Client: The target is a bacterial type II toxin-antitoxin system mRNA interferase toxin of the RelE/StbE family.

Target sequence: MYKIEYHKQVFKDLDKIPNDIVEKIAKVIKELLDNPFPWRHKKLSGKLNTYRVRVGEYRIIYIISQQENKIRIMRVRHRKDIYRHMDF

Starting nanobody, numbered sequentially along the chain: QVQLVESGGSLVQPGGSLRLSCAASGRTFILKIMGWFRQAPGKEREFVAAINLNLGPINYADSAKGRFTLSRDNTKNTVYLQMNSLKPDDTAVYYCAASRSHRGEFVEEYFDYWGQGTQVTVSS

The two are predicted to dock like this:
Amino acid sequence: MYKIEYHKQVFKDLDKIPNDIVEKIAKVIKELLDNPFPWRHKKLSGKLNTYRVRVGEYRIIYIISQQENKIRIMRVRHRKDIYRHMDF
Amino acid sequence: QVQLVESGGSLVQPGGSLRLSCAASGRTFILKIMGWFRQAPGKEREFVAAINLNLGPINYADSAKGRFTLSRDNTKNTVYLQMNSLKPDDTAVYYCAASRSHRGEFVEEYFDYWGQGTQVTVSS
Repeated sequence: MYKIEYHKQVFKDLDKIPNDIVEKIAKVIKELLDNPFPWRHKKLSGKLNTYRVRVGEYRIIYIISQQENKIRIMRVRHRKDIYRHMDF
Repeated sequence: QVQLVESGGSLVQPGGSLRLSCAASGRTFILKIMGWFRQAPGKEREFVAAINLNLGPINYADSAKGRFTLSRDNTKNTVYLQMNSLKPDDTAVYYCAASRSHRGEFVEEYFDYWGQGTQVTVSS
């Protein structure tokens, strides 16, 4: 069973997001434990084992390590910002 | 307006256990992190443990790891600190604290709301 880890930047990202949307994001993150590849996921080109899943206008960017059984939540960004300054 | 009320502080023998409770009331929907600090006489207030109320991760100070367990009641805006294997060095006033920010810097300056404290005394 996978474990969830959060990059420290996620907490800063969430402070910019309305509370009702943060609740939806938290629910989707928990659902990744059961299915890390929901039908609305997409693999990000140019990055190893990196995916995004949508929640309204926002995207959750995560990395899967099958060897470690870990899902690392890297960013939560508005769809217009998803490809800007991806430094991870 | 948010109020935090601690309870459960007591006198216990070394090696004993104690469970602290903190109930939040008022505009609790603005809270992102809840947790515990403690202050021994003559010392600065130090972080013990905190939970992110939306995402769930819990952070512990090194002095608490393995002995203390933070938990919450999802329906009552309440967090608990289960304290096991208590030592005289754990003697302090324990404060519930809460933050309006998701940031995980666990220093007292980042916590916006504080309870009045509950005394824990570990003595033979």

Consultant: Every structure and binding outcome here is computed rather than measured.

Client: The binder's S101, in CDR3, hydrogen-bonds to the target's D15. Does the S101→R variant bind less well than the starting design?

Consultant: No, it is predicted to bind about as well, so the start remains the current lead. Arginine packs against D15 instead, apparently an even trade.

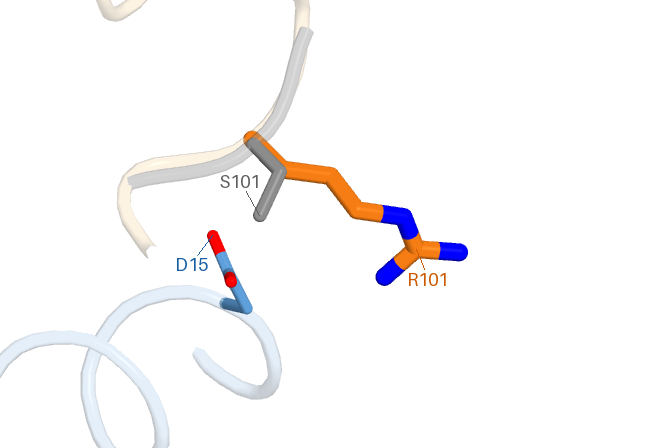
S101→R beside target D15, with the old side chain gray, the new one orange and target residues blue. The close-ups each come from a single predicted structure, whose polar contacts are dashed; the text counts only contacts that most of the models share.

Client: The binder's N52 grazes target F11, P57 rests on Y6, S101 bonds to D15, and R103 sits near the like-charged K12. Should N52→S/P57→A/S101→G/R103→I be considered a gain-of-binding variant?

Consultant: No, predicted binding falls sharply, with no reliable placement on the target. Shrinking several contacting side chains may remove too much support, but no single replacement can be blamed.

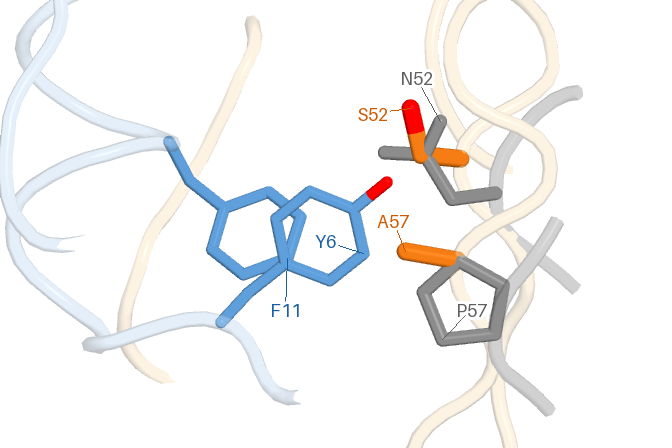
P57→A and N52→S with target Y6 and F11.

Client: The binder's H102 packs against target F11, L14 and D15, and makes a backbone hydrogen bond to D15. Does H102→K bind more tightly than the current lead?

Consultant: No, modelled binding is far weaker, and the pose becomes uncertain. A flexible, charged lysine probably cannot stand in for a flat ring against the nonpolar F11 and L14.

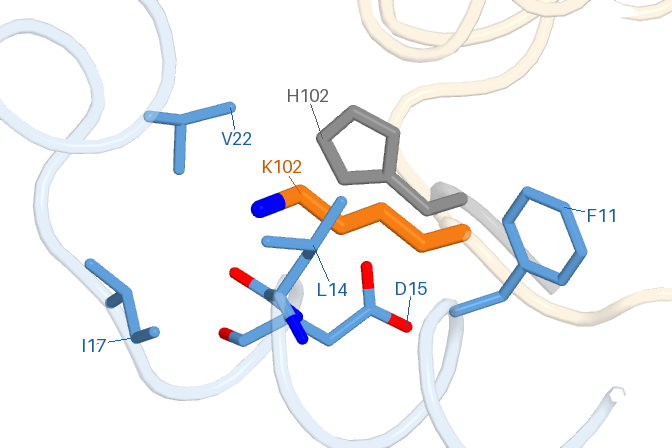
H102→K laid onto the earlier design's pose, with target F11, L14, D15, I17 and V22.

Client: The binder's F29 brushes target N19, P57 rests on Y6, S101 bonds to D15, and G104 has no steady contact. What's F29→S/P57→K/S101→R/G104→Y likely to do to binding?

Consultant: Likely enhance it, so this becomes the current lead. S29 still brushes N19, K57 packs on Y6, R101 on D15, and Y104 reaches target K8 and F11. The binder's N54 gains hydrogen bonds to N19 and E23, and R103 no longer crowds K12. The added aromatic packing plausibly helps, though the replacements share the credit.

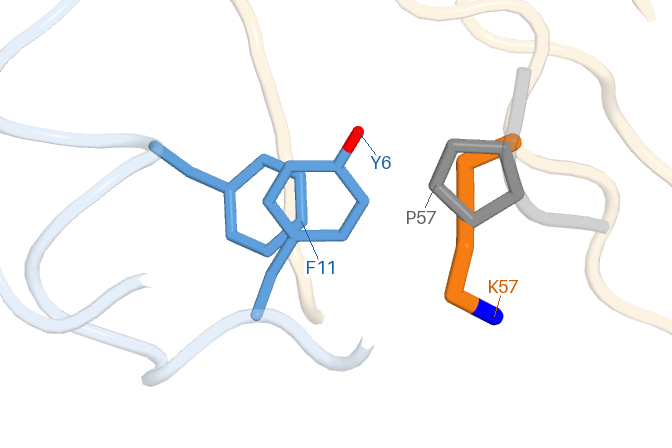
P57→K with target Y6 and F11.

Client: With S29, R101 and Y104 making those contacts, and the binder's R103 skimming target F11, how does S29→G/R101→Q/R103→N/Y104→F alter recognition?

Consultant: Predicted recognition worsens greatly, leaving no dependable pose. Losing positive charge near the acidic D15 could matter, but so could the other changes.

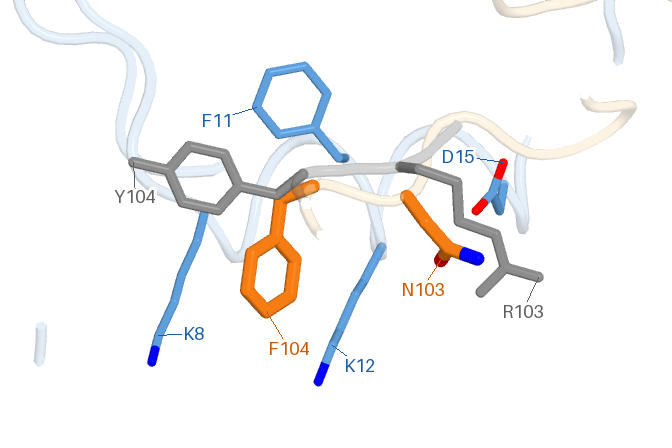
Y104→F and R103→N with target K8, F11, K12 and D15.

Client: The binder's L55, in CDR2, nestles against target Y6, F11, L14 and A26, while Y104 lies on K8 and F11. Which direction does binding move with L55→F/Y104→W?

Consultant: Downward, in the prediction. F55 reaches target V22, I25 and I29 but leaves F11, and W104 loses K8. Despite small gains elsewhere, the binder's N54 loses its hydrogen bonds and H102 stops packing on D15. The larger rings may shift the neighbouring loops out of position.

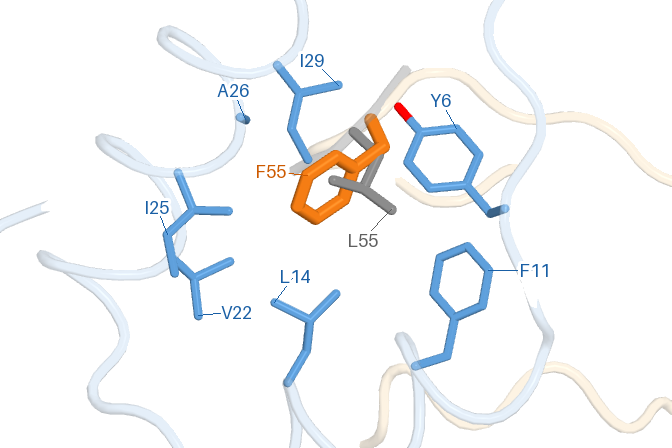
L55→F with target Y6, F11, L14, V22, I25, A26 and I29.

Client: The binder's K32, in CDR1, hydrogen-bonds to target N19, and K57 packs on Y6. Does K32→Q/K57→W bind less well than the current lead?

Consultant: Yes, it is expected to bind less well, and its placement is unclear. The lost positive charges or the bulk of tryptophan might be responsible.

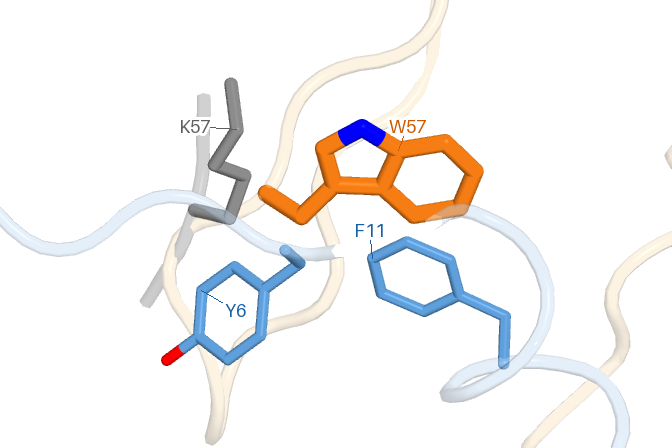
K57→W with target Y6 and F11.

Client: The binder's L53 makes only glancing contact with target E23. Should L53→S count as a gain of binding?

Consultant: No, it is predicted to lose binding. Serine has no steady contact, and the neighbouring N54 loses its bond to target N19. Leucine may help hold CDR2 in shape.

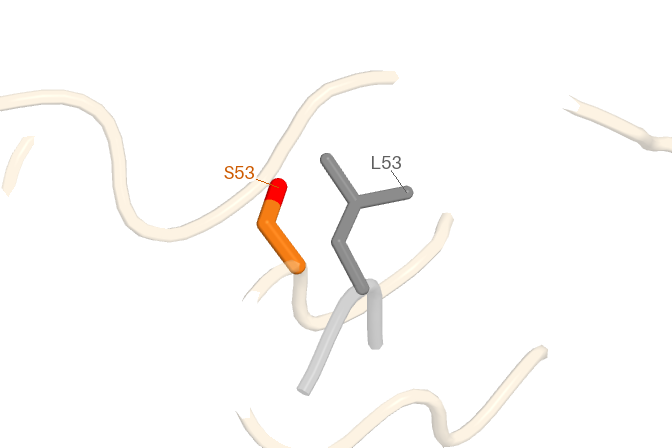
L53→S, with no target residue close enough to draw.

Client: The binder's Y104 lies against target K8 and F11. Does Y104→H bind more tightly?

Consultant: No, computed binding is essentially unchanged, and the lead keeps tyrosine. Histidine packs on the same residues, suggesting that a smaller flat ring suffices.

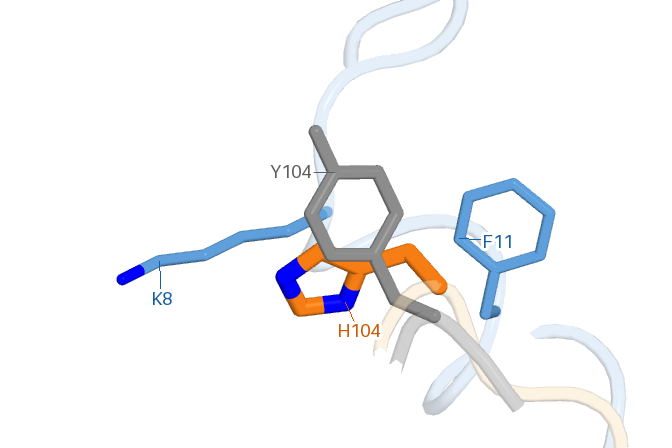
Y104→H with target K8 and F11.

Client: The binder's N54 hydrogen-bonds to target N19 and E23 and packs on V22. What's N54→R likely to do?

Consultant: Likely diminish binding. Arginine keeps V22 and forms a salt bridge with E23, and the binder's S29 gains a backbone bond to N19. However, position 54 loses its own bond to N19, and a probably exposed salt bridge may not repay that.

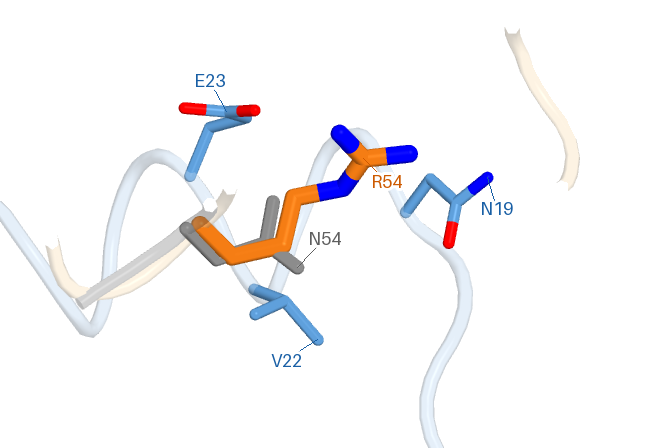
N54→R with target N19, V22 and E23.

Client: The binder's S29, L53 and R103 lightly touch target N19, E23 and F11 respectively, and R101 packs on D15. How does S29→G/L53→K/R101→S/R103→K alter recognition?

Consultant: It worsens in the model. G29 still brushes N19, S101 hydrogen-bonds to D15, K103 grazes D15, and K53 has no steady contact. Losing L53 is a reasonable suspect, since serine there also hurts, but this variant doesn't isolate it.

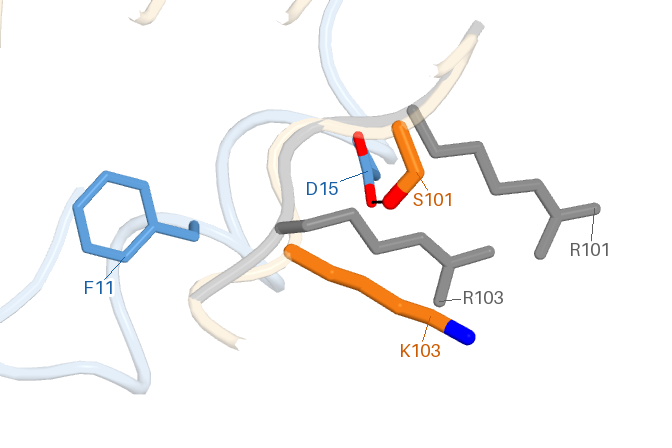
R101→S and R103→K with target F11 and D15.

Client: The binder's L55 sits among target Y6, F11, L14 and A26. Which way does binding move with L55→S?

Consultant: Steeply downward, by prediction, and no convincing pose remains. A small, polar serine presumably leaves this hydrophobic patch unfilled.

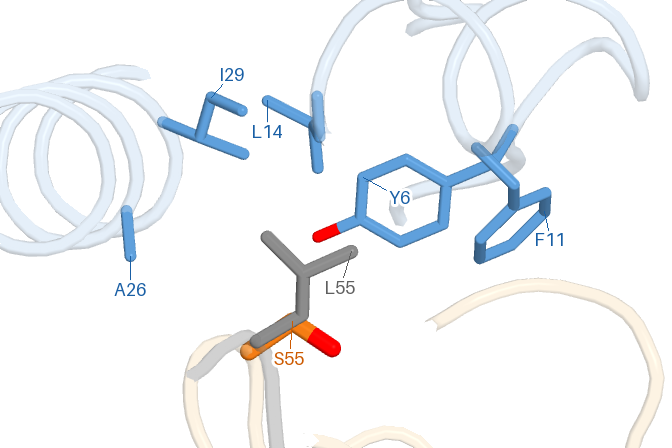
L55→S laid onto the earlier design's pose, with target Y6, F11, L14, A26 and I29.

Client: The binder's S29 just brushes target N19. Does S29→T bind less well than the current lead?

Consultant: No, it is modelled to bind about as well, and serine stays. Threonine makes the same faint contact, so its extra methyl group seems to matter little.

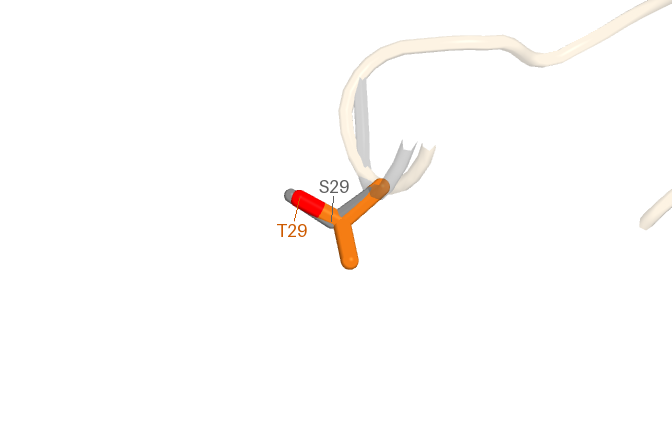
S29→T, with no target residue near enough to show.

Client: The binder's E108, in CDR3, has no steady target contact. Should E108→P be considered a gain-of-binding variant?

Consultant: Yes, it gains predicted binding and becomes the current lead. Proline makes no steady contact either, so the contacts don't explain this. It may stiffen the loop or remove an unhelpful negative charge.

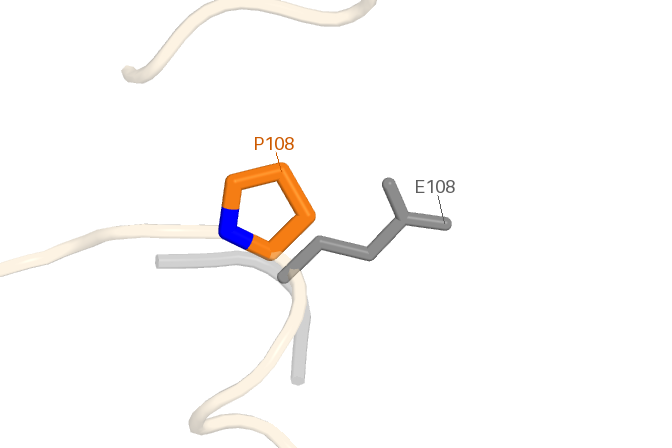
E108→P, with no target residue within drawing range.

Client: The binder's N52 grazes target F11. Does N52→P bind more tightly?

Consultant: No, expected binding is much weaker, with no trustworthy pose. Proline restricts the backbone and lacks an amide hydrogen, so it may distort the loop carrying L55.

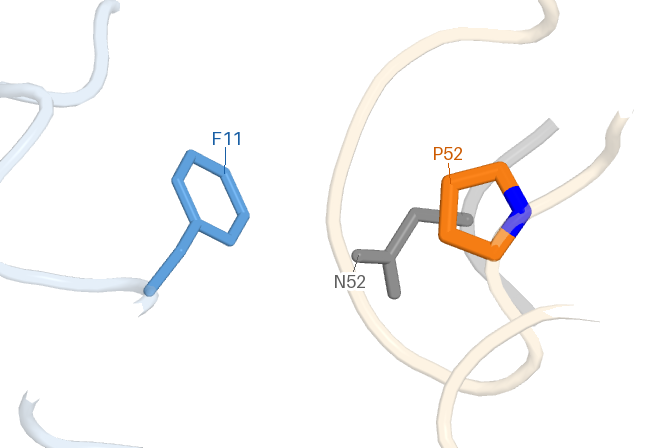
N52→P with target F11.

Client: The binder's N54 bonds to target N19 and E23 and rests on V22. What's N54→Y likely to do to binding?

Consultant: Likely enhance it, and this is now the current lead. Tyrosine gives up the hydrogen bond to E23 but keeps one to N19, while packing along N19, V22 and E23. That pairing of a broad ring with the N19 bond, which arginine lacks, probably suits this helix surface.

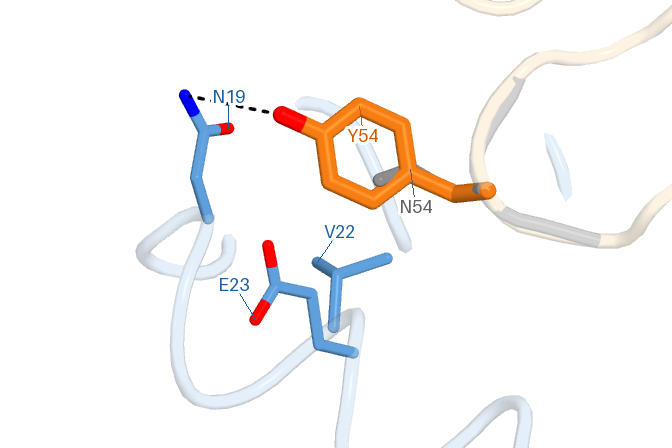
N54→Y with target N19, V22 and E23.

Client: The binder's S29 now has a backbone bond to target N19, K32 skims D15 and N19, and R100 skims D15. H102 packs on F11, L14 and D15, with its backbone bond to D15. How does S29→Y/K32→D/R100→K/H102→M alter recognition?

Consultant: Modelled recognition deteriorates badly, and the binder cannot be placed with confidence. Losing the histidine ring fits the H102→K result, and an aspartate near target D15 could be repelled, but these effects can't be separated.

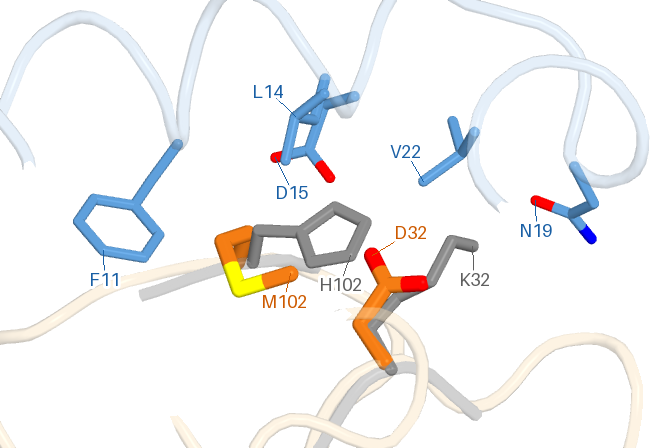
H102→M and K32→D laid onto the earlier design's pose, with target F11, L14, D15, N19 and V22.

Client: The binder's I33, in CDR1, has no steady target contact. Which direction does binding move with I33→T?

Consultant: The prediction stays about flat, so the lead is unchanged. Threonine also stays off the target. The binder's N52 and K57 gain packing on F11 while R101 loses it on D15, shifts that may cancel.

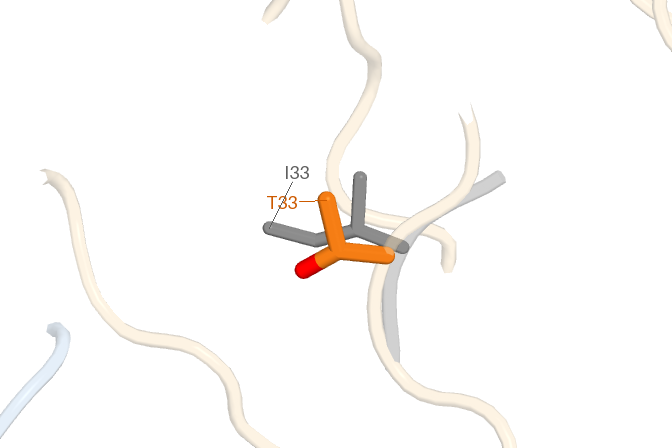
I33→T, with no target residue close enough to draw.

Client: Like I33, the binder's V107 has no steady contact. Does I33→T/V107→R bind less well than the current lead?

Consultant: No, it is predicted to bind better and takes the lead. Neither new residue contacts the target steadily, but the binder's Y104 now also packs on target K12. Since I33→T alone is neutral, V107→R probably drives the gain, perhaps together with T33 and perhaps by repositioning CDR3.

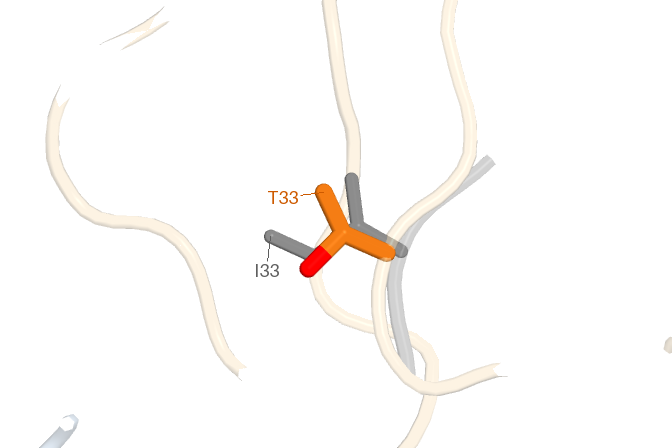
I33→T from the paired variant, with no target residue near enough to show.

Client: Which design is best overall?

Consultant: That last variant, carrying F29→S/I33→T/N54→Y/P57→K/S101→R/G104→Y/V107→R/E108→P. It is predicted to bind far better than the start, with a confidently modelled interface.

Its sequence is: QVQLVESGGSLVQPGGSLRLSCAASGRTSILKTMGWFRQAPGKEREFVAAINLYLGKINYADSAKGRFTLSRDNTKNTVYLQMNSLKPDDTAVYYCAASRRHRYEFRPEYFDYWGQGTQVTVSS

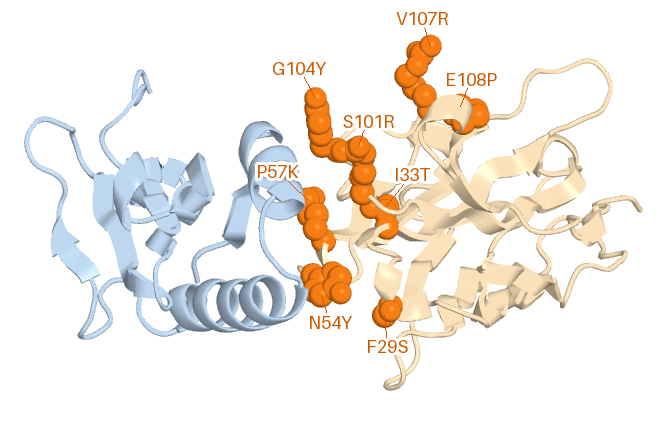
The final complex, with the target pale blue, the binder pale orange and side chains that differ from the start as orange spheres.

Client: What does this target want from a binder?

Consultant: The predictions favor covering the mostly helical face around target F11 and L14 with two anchors. One is a medium-sized hydrophobic side chain, the binder's L55, against Y6, F11, L14 and A26. The other is H102, packed on F11, L14 and D15, with a backbone bond to D15.

Around these, they favor tyrosine at binder position 54, bonding to target N19 and lying along V22 and E23, and a flat ring at 104, tyrosine or histidine, against K8 and F11. Binder K57 covers Y6, position 101 accepts serine or arginine beside D15, and 29 accepts serine or threonine near N19. P108 and R107, the latter seen only with T33, appear to help indirectly.

They disfavor serine at 53 or 55, lysine at 102, proline at 52 and arginine at 54. Enlarging 55 and 104 together also fares poorly, as do both combinations that replace K32, although the individual culprits there remain uncertain.